Nanobody variants against an HPt domain-containing protein

The target was an HPt domain-containing protein from Gammaproteobacteria: MECDNQGAHVTELPVFDPQEALRVTGNRAAIATHLLGLFLNELPEARLVITDLAADGEREALRARVHKLAGSAMYCGAVRLLAASRALEAAIEDGAADVDIETGTRSVLDEIGRFIAAAPKMPG

The starting nanobody, numbered sequentially along its chain, was: QVQLVETGGGLVQAGGSLRLSCVASGGTSSIVTVGWFRQAPGKERDFVAGIFWSDGITYYQDSVKGRFTISRDNAKNTVYLQMNSLKPEDTAVYYCKALKLGVGLGGGSNKVWGRGTLVTVSS

Computed backbone of the complex, before any changes:
């Protein structure tokens, strides 16, 4: 199955990819588990900060915060959240209209919620 | 425009409980999150608890976890803060805040504060 980033024709991304989390930590499960715990603790605050920055129209601060979030998402196998975060970062860099930035922001916030909701089902 | 009105503040003895209400009126469909903040005399306004509108996920400041519960009644456009096991340190003016998106970034109406309600916890 081929992964394609075009929404109409792509395979789905999982909310959490445990094999990717393990791979990016060098197959060190204890490190991956530790990083996941730190990430889950960060996410409620990230949601609030991202919303606050978007509400203030702080485009560059929003981009920077989402860039940081994408880095954490990558190390934790949060592949949907990573994709949403990178899309929003790119939209801001490209000077997208407010409506597109608001849509991207809502996508990031929703994917944070989905990742939090998936946490009880994640293997240790 | 969204308007927020807090009620339920008052005087209560330590160990007691209060329930604060924040009633939202106006165009509430653009709300992303509603939170409670508090400000003690001479101190900064501090975050207490929040709830995301789309999925109902809640988040809390560590000092209130296990004692306070935020919840929402969608039918009444109301957010509650149930405060249990109150301590004198919880004494503050409590404010409700809504954050909005979908009305233009950086608009003056994207952040809405209520007037506040005073909570006093006596020893």
């Amino acid at each position: 199955m081929e992964c394609d980033n075009q929404g109409a024709h792509v395979t789905e991304l999982p909310v959490f990819d445990p094999q990717e989390a393990l791979r990016v930590t060098g197959n060190r499960a204890a490190i991956a588990t530790h990083l996941l715990g730190l990430f889950l603790n960060e996410l409620p605050e990230a949601r609030l900060v991202i919303t606050d920055l978007a509400a203030d129209g702080e485009r560059e601060a929003l981009r920077a915060r989402v860039h940081k979030l994408a880095g954490s998402a990558m190390y934790c196998g949060a592949v949907r959240l990573l994709a949403a975060s990178r899309a929003l970062e790119a939209a801001i860099e490209d000077g997208a209209a407010d409506v597109d930035i608001e849509t991207g922001t809502r996508s990031v916030l929703d994917e944070i919620g989905r990742f939090i909701a998936a946490a009880p089902k994640m293997p240790g | 425009q969204v308007q927020l009105v807090e009620t339920g503040g008052g005087l209560v003895q330590a160990g007691g409980s209060l329930r604060l209400s924040c009633v939202a009126s106006g165009g509430t469909s653009s709300i992303v999150t509603v939170g409670w903040f508090r400000q003690a005399p001479g101190k900064e306004r501090d975050f207490v608890a929040g709830i995301f509108w789309s999925d109902g996920i809640t988040y809390y400041q560590d000092s209130v976890k296990g004692r306070f519960t935020i919840s929402r009644d969608n039918a009444k456009n109301t957010v509650y803060l149930q405060m249990n096991s109150l301590k004198p340190e919880d004494t503050a003016v409590y404010y409700c805040k809504a954050l909005k998106l979908g009305v233009g970034l950086g608009g003056g109406s994207n952040k809405v504060w209520g007037r506040g309600t005073l909570v006093t916890v006596s020893s």

All structures and outcomes here were predicted computationally, and none was tested by experiment.

The first variant, Asp55→Ser, Lys100→Arg and Gly104→Ser, scored far below the starting design, which remained the template. No reliable binding mode emerged. Asp55 in CDR2 had formed a salt bridge with the target's Arg47, which neutral serine cannot do. In CDR3, the Gly104 backbone had hydrogen-bonded to the target's Glu102, while Lys100 only grazed the surface. Lost charge pairing or a less flexible loop could have been responsible.

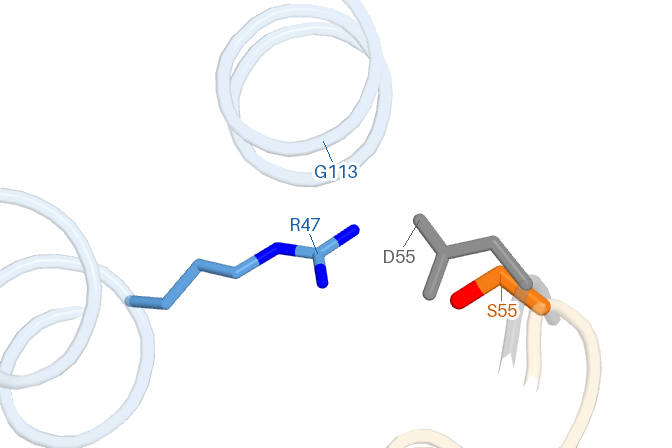
Asp55→Ser overlaid on the earlier pose near target Arg47 and Gly113, with the old side chain gray, the new one orange and target residues blue. Only one of the repeated predictions is pictured each time, with dashes for its possible hydrogen bonds; the text follows the consensus of the predictions, so the two can differ.

Ser30→Gly, Ile57→Gln and Val103→Pro outperformed the template in silico. Gln57 in CDR2 kept isoleucine's contact with the target's Gly113 and Ile116, and its amide added hydrogen bonds to Arg47 and the Gly113 backbone. Gly30 in CDR1 preserved a backbone hydrogen bond to the target's Arg106, and position 103 stayed peripheral. Glutamine seemed the likeliest contributor, though it was not tested alone. This variant became the template.

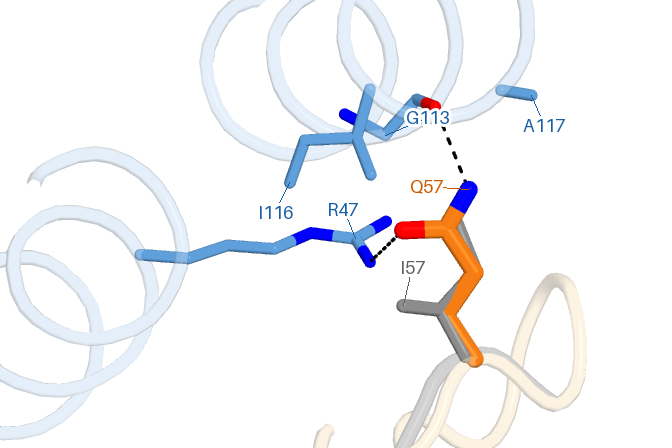
Ile57→Gln with target Arg47, Gly113, Ile116 and Ala117.

Gln57→Glu, Leu101→Tyr and Gly104→Ser brought a large predicted loss, and the nanobody could not be placed with confidence. Leu101 in CDR3 had nestled against the target's Ala54, Thr105 and Arg106, where tyrosine may have been too bulky. Glutamate lacked the amide that could donate a hydrogen bond to the target's Gly113. Ser104 had now appeared in both unplaced variants, always with other replacements.

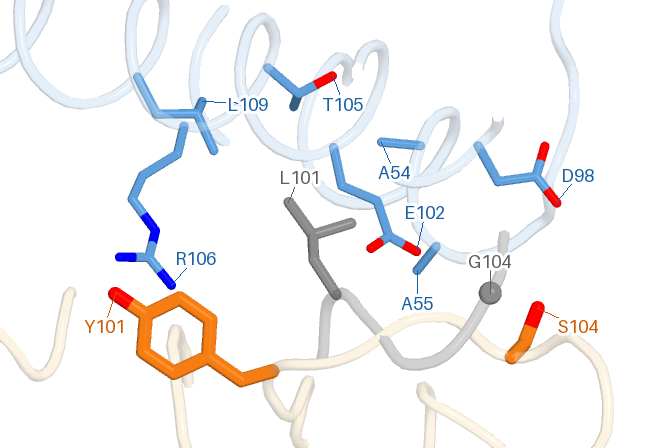
Leu101→Tyr and Gly104→Ser with target Ala54, Asp98, Glu102, Thr105 and Arg106.

Lys100→Leu, Leu101→Ile and Gly106→Arg were predicted to destabilize the complex severely. Ile101 touched the target's Ala54 and Glu102 but gave up side-chain contact with Thr105 and Arg106. The new arginine traded glycine's backbone hydrogen bond to the target's Ala55 for a salt bridge with Glu102, and Leu100 remained marginal. The binder's Gly30 and Leu105 also lost backbone hydrogen bonds, so the added charge pair apparently did not offset the wider loosening.

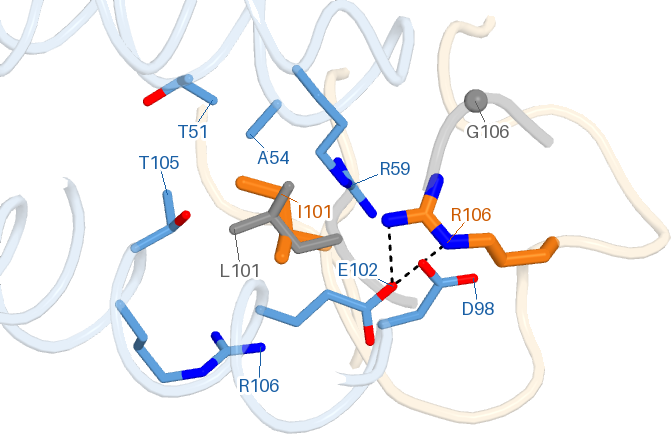
Leu101→Ile and Gly106→Arg with target Thr51, Ala54, Glu102, Thr105 and Arg106.

With Ser54→Asp, Leu101→Asp and Leu105→Phe, the design underperformed badly in silico and yielded no dependable complex. Aspartate at 101 put a charge where a hydrophobic side chain had been sheltered, which is usually costly. Ser54 had lain near the target's Arg47 and Asp110, so an acid there could meet attraction or repulsion. Phenylalanine enlarged a leucine that had rested against the target's Asp98, Ile101 and Glu102.

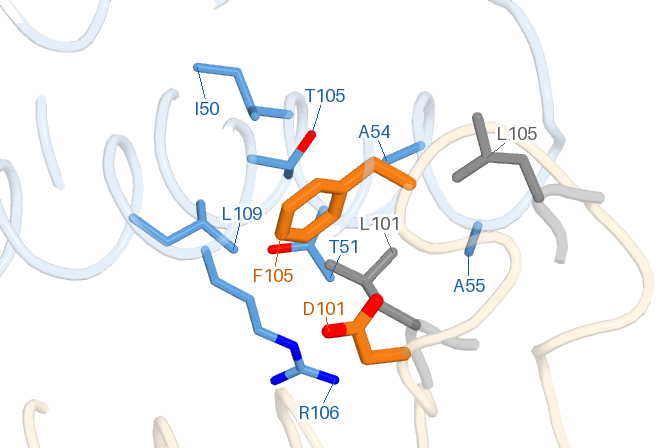
Leu101→Asp and Leu105→Phe overlaid on the earlier pose, with target Thr51, Ala54, Thr105, Arg106 and Leu109.

Gln57→Asn, Pro103→Val and Gly106→Arg were predicted to diminish binding sharply. Asparagine, one carbon shorter than glutamine, seemed unable to reach its partners: the hydrogen bonds to the target's Arg47 and Gly113 disappeared. Neither Val103 nor the new arginine held on to the target, and the binder's Leu105 lost much of its contact.

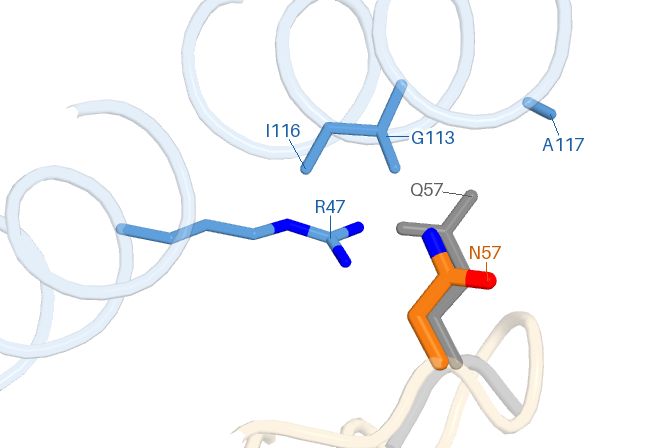
Gln57→Asn with target Arg47, Gly113, Ile116 and Ala117.

The variant carrying Gly30→Trp, Lys97→Trp and Lys111→Arg fell far below the template. The CDR3 lysines had paired with an acidic patch on the target, Lys97 with Asp52 and Lys111 with Asp52 and Asp56. Trp97 made no lasting contact and Arg111 bridged only to Asp56, leaving Asp52 without either partner, a plausible cause of the drop. Trp30 merely retained the existing backbone hydrogen bond.

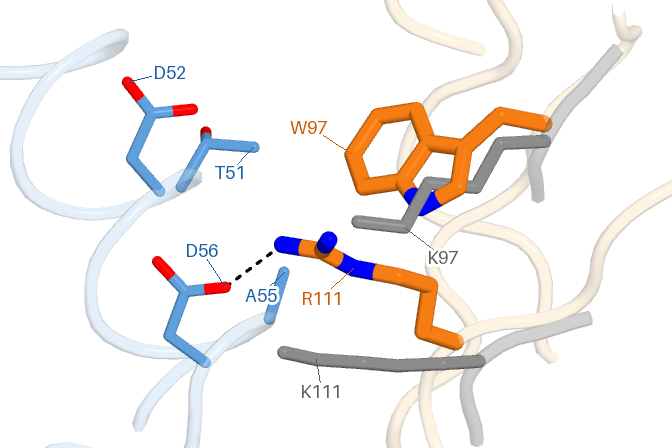
Lys97→Trp and Lys111→Arg, with the old binder overlaid on the new pose, beside target Thr51, Asp52, Ala55 and Asp56.

Gly30→Glu, Asp55→Tyr and Lys97→Tyr produced a steep predicted loss. The tyrosines removed the salt bridges to the target's Arg47 and Asp52, and Glu30 lost the backbone bond to Arg106. The nanobody shifted, leaving Tyr55 brushing the target's Arg114. The charge pairs may have helped fix its orientation.

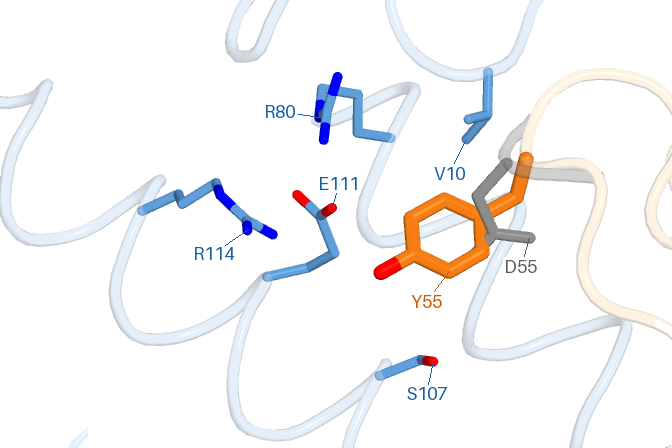
Asp55→Tyr, with the old binder overlaid on the new pose, near target Ser107, Glu111 and Arg114.

Phe52→Gln, Leu99→Gln and Leu105→Tyr were predicted to destabilize the complex greatly, and no trustworthy arrangement was found. Phe52 in CDR2 had lain against the target's Arg47, and Leu99 in CDR3 against Thr51 and Asp52. Glutamines probably covered this helix less well than nonpolar side chains, while Tyr105 added bulk near the target's Asp98 and Glu102.

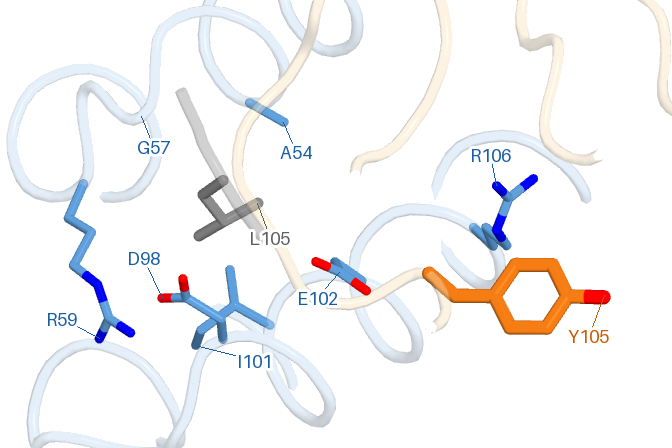
Leu105→Tyr overlaid on the earlier pose, with target Ala54, Asp98, Ile101 and Glu102.

Thr33→Leu, Leu101→Ile and Gly106→Arg gave a predicted gain. In CDR1, Leu33 settled against the target's Leu48 and Thr51, which threonine had only skimmed. Ile101 contacted the target's Thr51, Ala54, Glu102 and Thr105, while the new arginine found no stable partner. The binder's Phe52 reached the target's Leu48 and Tyr59 engaged Pro44, although Gly30 and Gln57 lost hydrogen bonds involving backbone atoms. Ile101 and Arg106 had fared poorly alongside Leu100, which suggested that Leu33's hydrophobic contact mattered, but no variant isolated it. All three replacements entered the template.

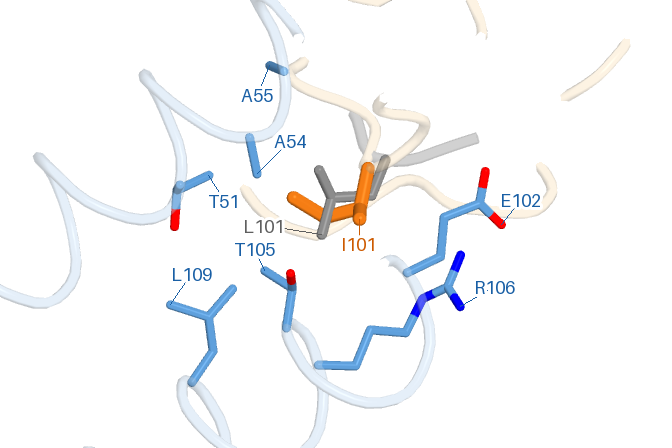
Leu101→Ile with target Thr51, Ala54, Glu102, Thr105 and Arg106.

Leu33→Tyr, Ser54→Gly and Tyr59→Val underperformed the new template by a wide margin in silico. Tyr33 kept contact with the target's Leu48 but not Thr51. Glycine removed the hydrogen bond that Ser54 now made to the target's Asp110. Valine, short and lacking a hydroxyl, gave up Tyr59's hydrogen bond to the target's Pro44 backbone and its packing against Pro44 and Leu48. Renewed contacts at Gln57 evidently did not compensate.

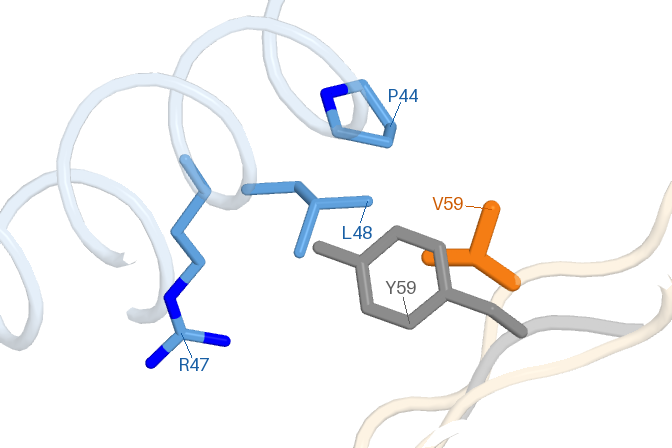
Tyr59→Val with target Pro44, Arg47 and Leu48.

Phe52→Tyr, Gln57→Trp and Gly102→His scored below the template. Tyr52 added hydrogen bonds to the target's Thr51 and Arg47 backbone, and His102 bonded to the target's Glu102. Trp57 exchanged the hydrogen bond to the target's Arg47 for packing against Pro44 and Ile116. Meanwhile Tyr59 lost its hold on Pro44, and the binder's Ile101 left the target's Thr51. The new contacts may have come at the expense of better ones.

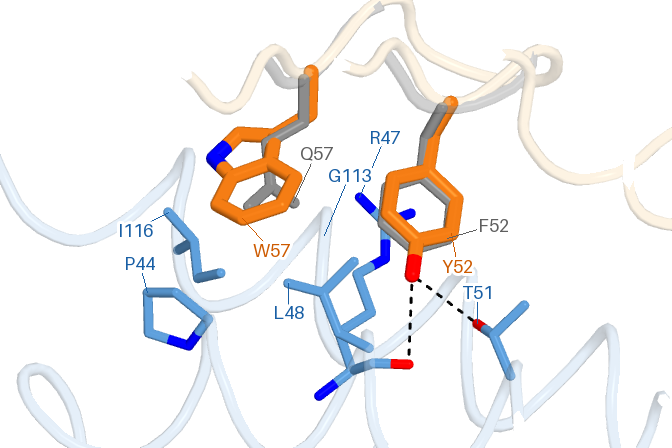
Phe52→Tyr and Gln57→Trp with target Pro44, Arg47, Leu48, Thr51 and Ile116.

Gly30→Glu, Val32→Leu and Phe52→Tyr were predicted to diminish binding. Leu32 reached the target's Thr51, Arg106 and Leu109, whereas Glu30 formed no salt bridge with nearby Arg106. Tyr52 again added hydrogen bonds, and again Tyr59 lost its bond to the target's Pro44 and the binder's Ile101 left Thr51. The repetition suggested that accommodating the hydroxyl disturbed other contacts.

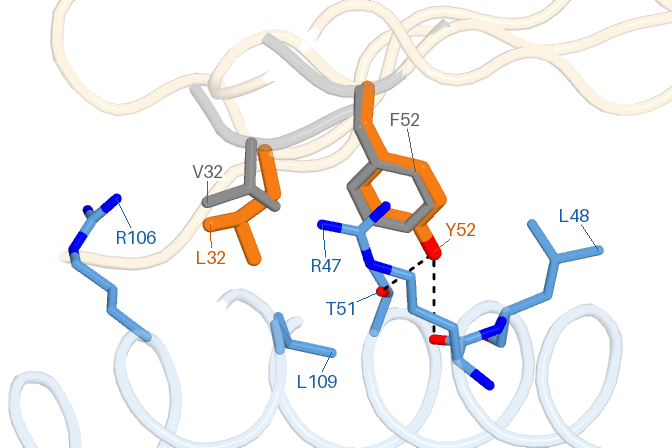
Val32→Leu and Phe52→Tyr with target Arg47, Leu48, Thr51, Arg106 and Leu109.

Val34→Met, Leu99→Phe and Lys100→Leu scored about level with the template, which was retained. Position 34 stayed out of the interface, and position 100 only skirted the target's Ala55. Phe99 kept leucine's contact with the target's Thr51 but not Ala55, so a larger hydrophobic residue appeared tolerable there without evident benefit.

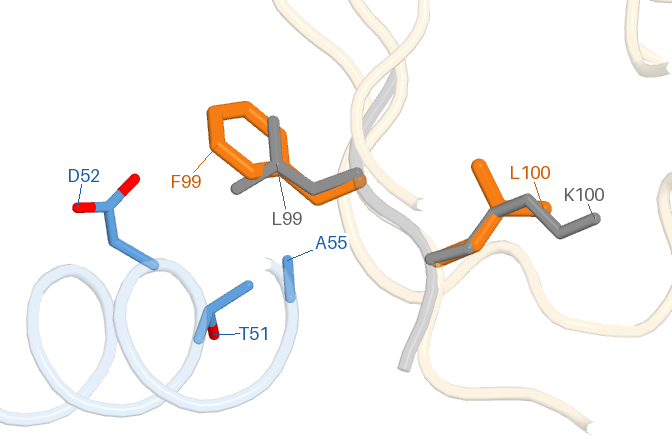
Leu99→Phe and Lys100→Leu with target Thr51, Asp52 and Ala55.

A large predicted loss followed Val32→Ile, Phe52→Leu and Asp55→Asn, with no credible docking. Val32 had been peripheral, but Phe52 had covered the target's Arg47 and Leu48, and Asp55 had paired with Arg47. Although the replacements looked conservative, removing the ring and the charge together probably undermined the grip around that arginine.

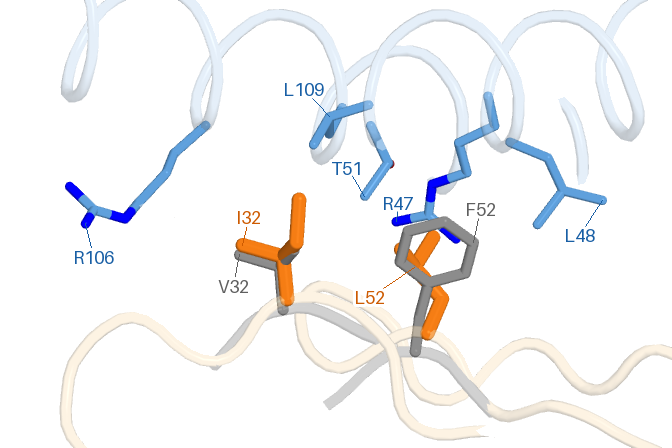
Val32→Ile and Phe52→Leu overlaid on the earlier pose, with target Arg47, Leu48, Thr51 and Arg106.

Gly30→Ser, Ser54→Lys and Asn110→Ile scored far below the template and left the binding mode unresolved. Ser30 restored the starting residue. Lysine replaced a small hydrogen-bond partner of the target's Asp110 with a long cation, also near Arg47. Isoleucine could not reproduce the side-chain hydrogen bond from Asn110 in CDR3 to the target's Ala55 backbone. Either change might have upset the fit.

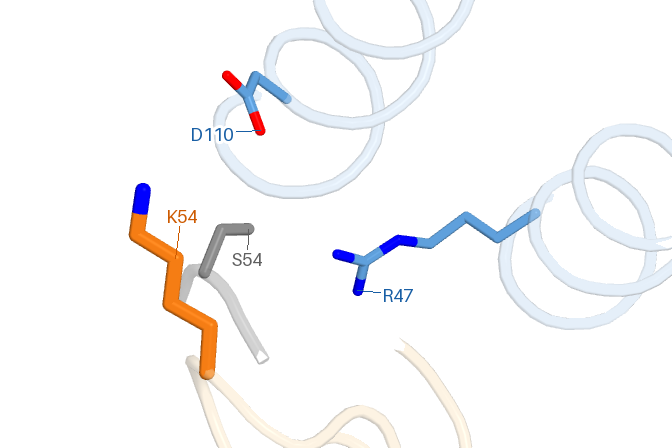
Ser54→Lys with target Arg47 and Asp110.

Trp53→Leu, Lys100→Leu and Asn110→Gly were predicted to boost binding. Gly110 replaced asparagine's contacts with a backbone-to-backbone hydrogen bond to the target's Ala55, perhaps because glycine allowed a closer approach. Position 53 stayed off the target and Leu100 remained at the fringe, while Phe52 gained contact with the target's Thr51. These small changes did not fully explain the gain. All three replacements were kept.

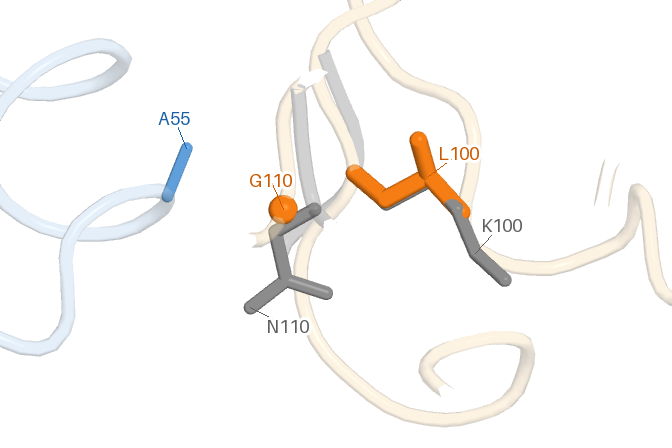
Asn110→Gly and Lys100→Leu with target Ala55.

This last variant was the best overall, scoring far above the starting design with a confidently predicted interface: QVQLVETGGGLVQAGGSLRLSCVASGGTSGIVLVGWFRQAPGKERDFVAGIFLSDGQTYYQDSVKGRFTISRDNAKNTVYLQMNSLKPEDTAVYYCKALLIGPGLRGGSGKVWGRGTLVTVSS

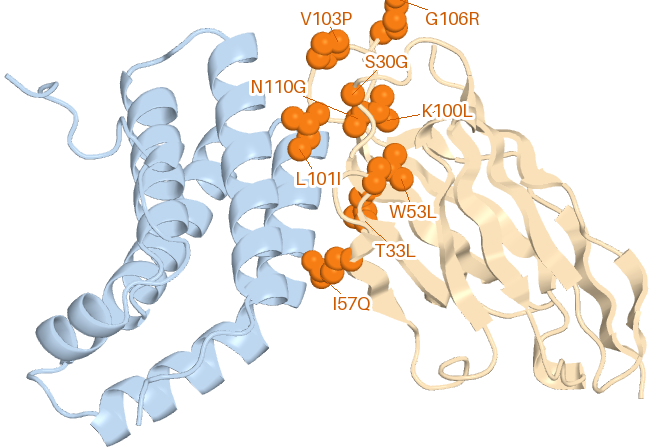
The final complex, with the target pale blue, the binder pale orange and side chains that differ from the start as orange spheres.

The predictions favored a hydrophobic core over the target's Leu48, Thr51, Ala54 and Ala55. It came from leucine at binder position 33, phenylalanine at 52, leucine or a similarly nonpolar residue at 99, and a branched aliphatic residue at 101. In the final design, Ile101 also touched the target's Glu102 and Thr105 and made a backbone hydrogen bond to Arg106, while Tyr59 covered Pro44 and Leu48.

Around this core, the predictions favored matched charges and polar groups of suitable reach: binder Asp55 and Gln57 for the target's Arg47, a small hydroxyl at 54 for Asp110, and Lys111 for Asp52 and Asp56. Glycine at binder position 110 suited the target's Ala55 backbone.

They disfavored variants that removed the charge at binder positions 55 or 97, shortened 57 or 59, replaced Phe52 or Gly104, or put a charged or aromatic residue at 101. Since replacements always came in groups, these preferences remained inferences, and extra hydrogen bonds or salt bridges did not by themselves signal a predicted gain.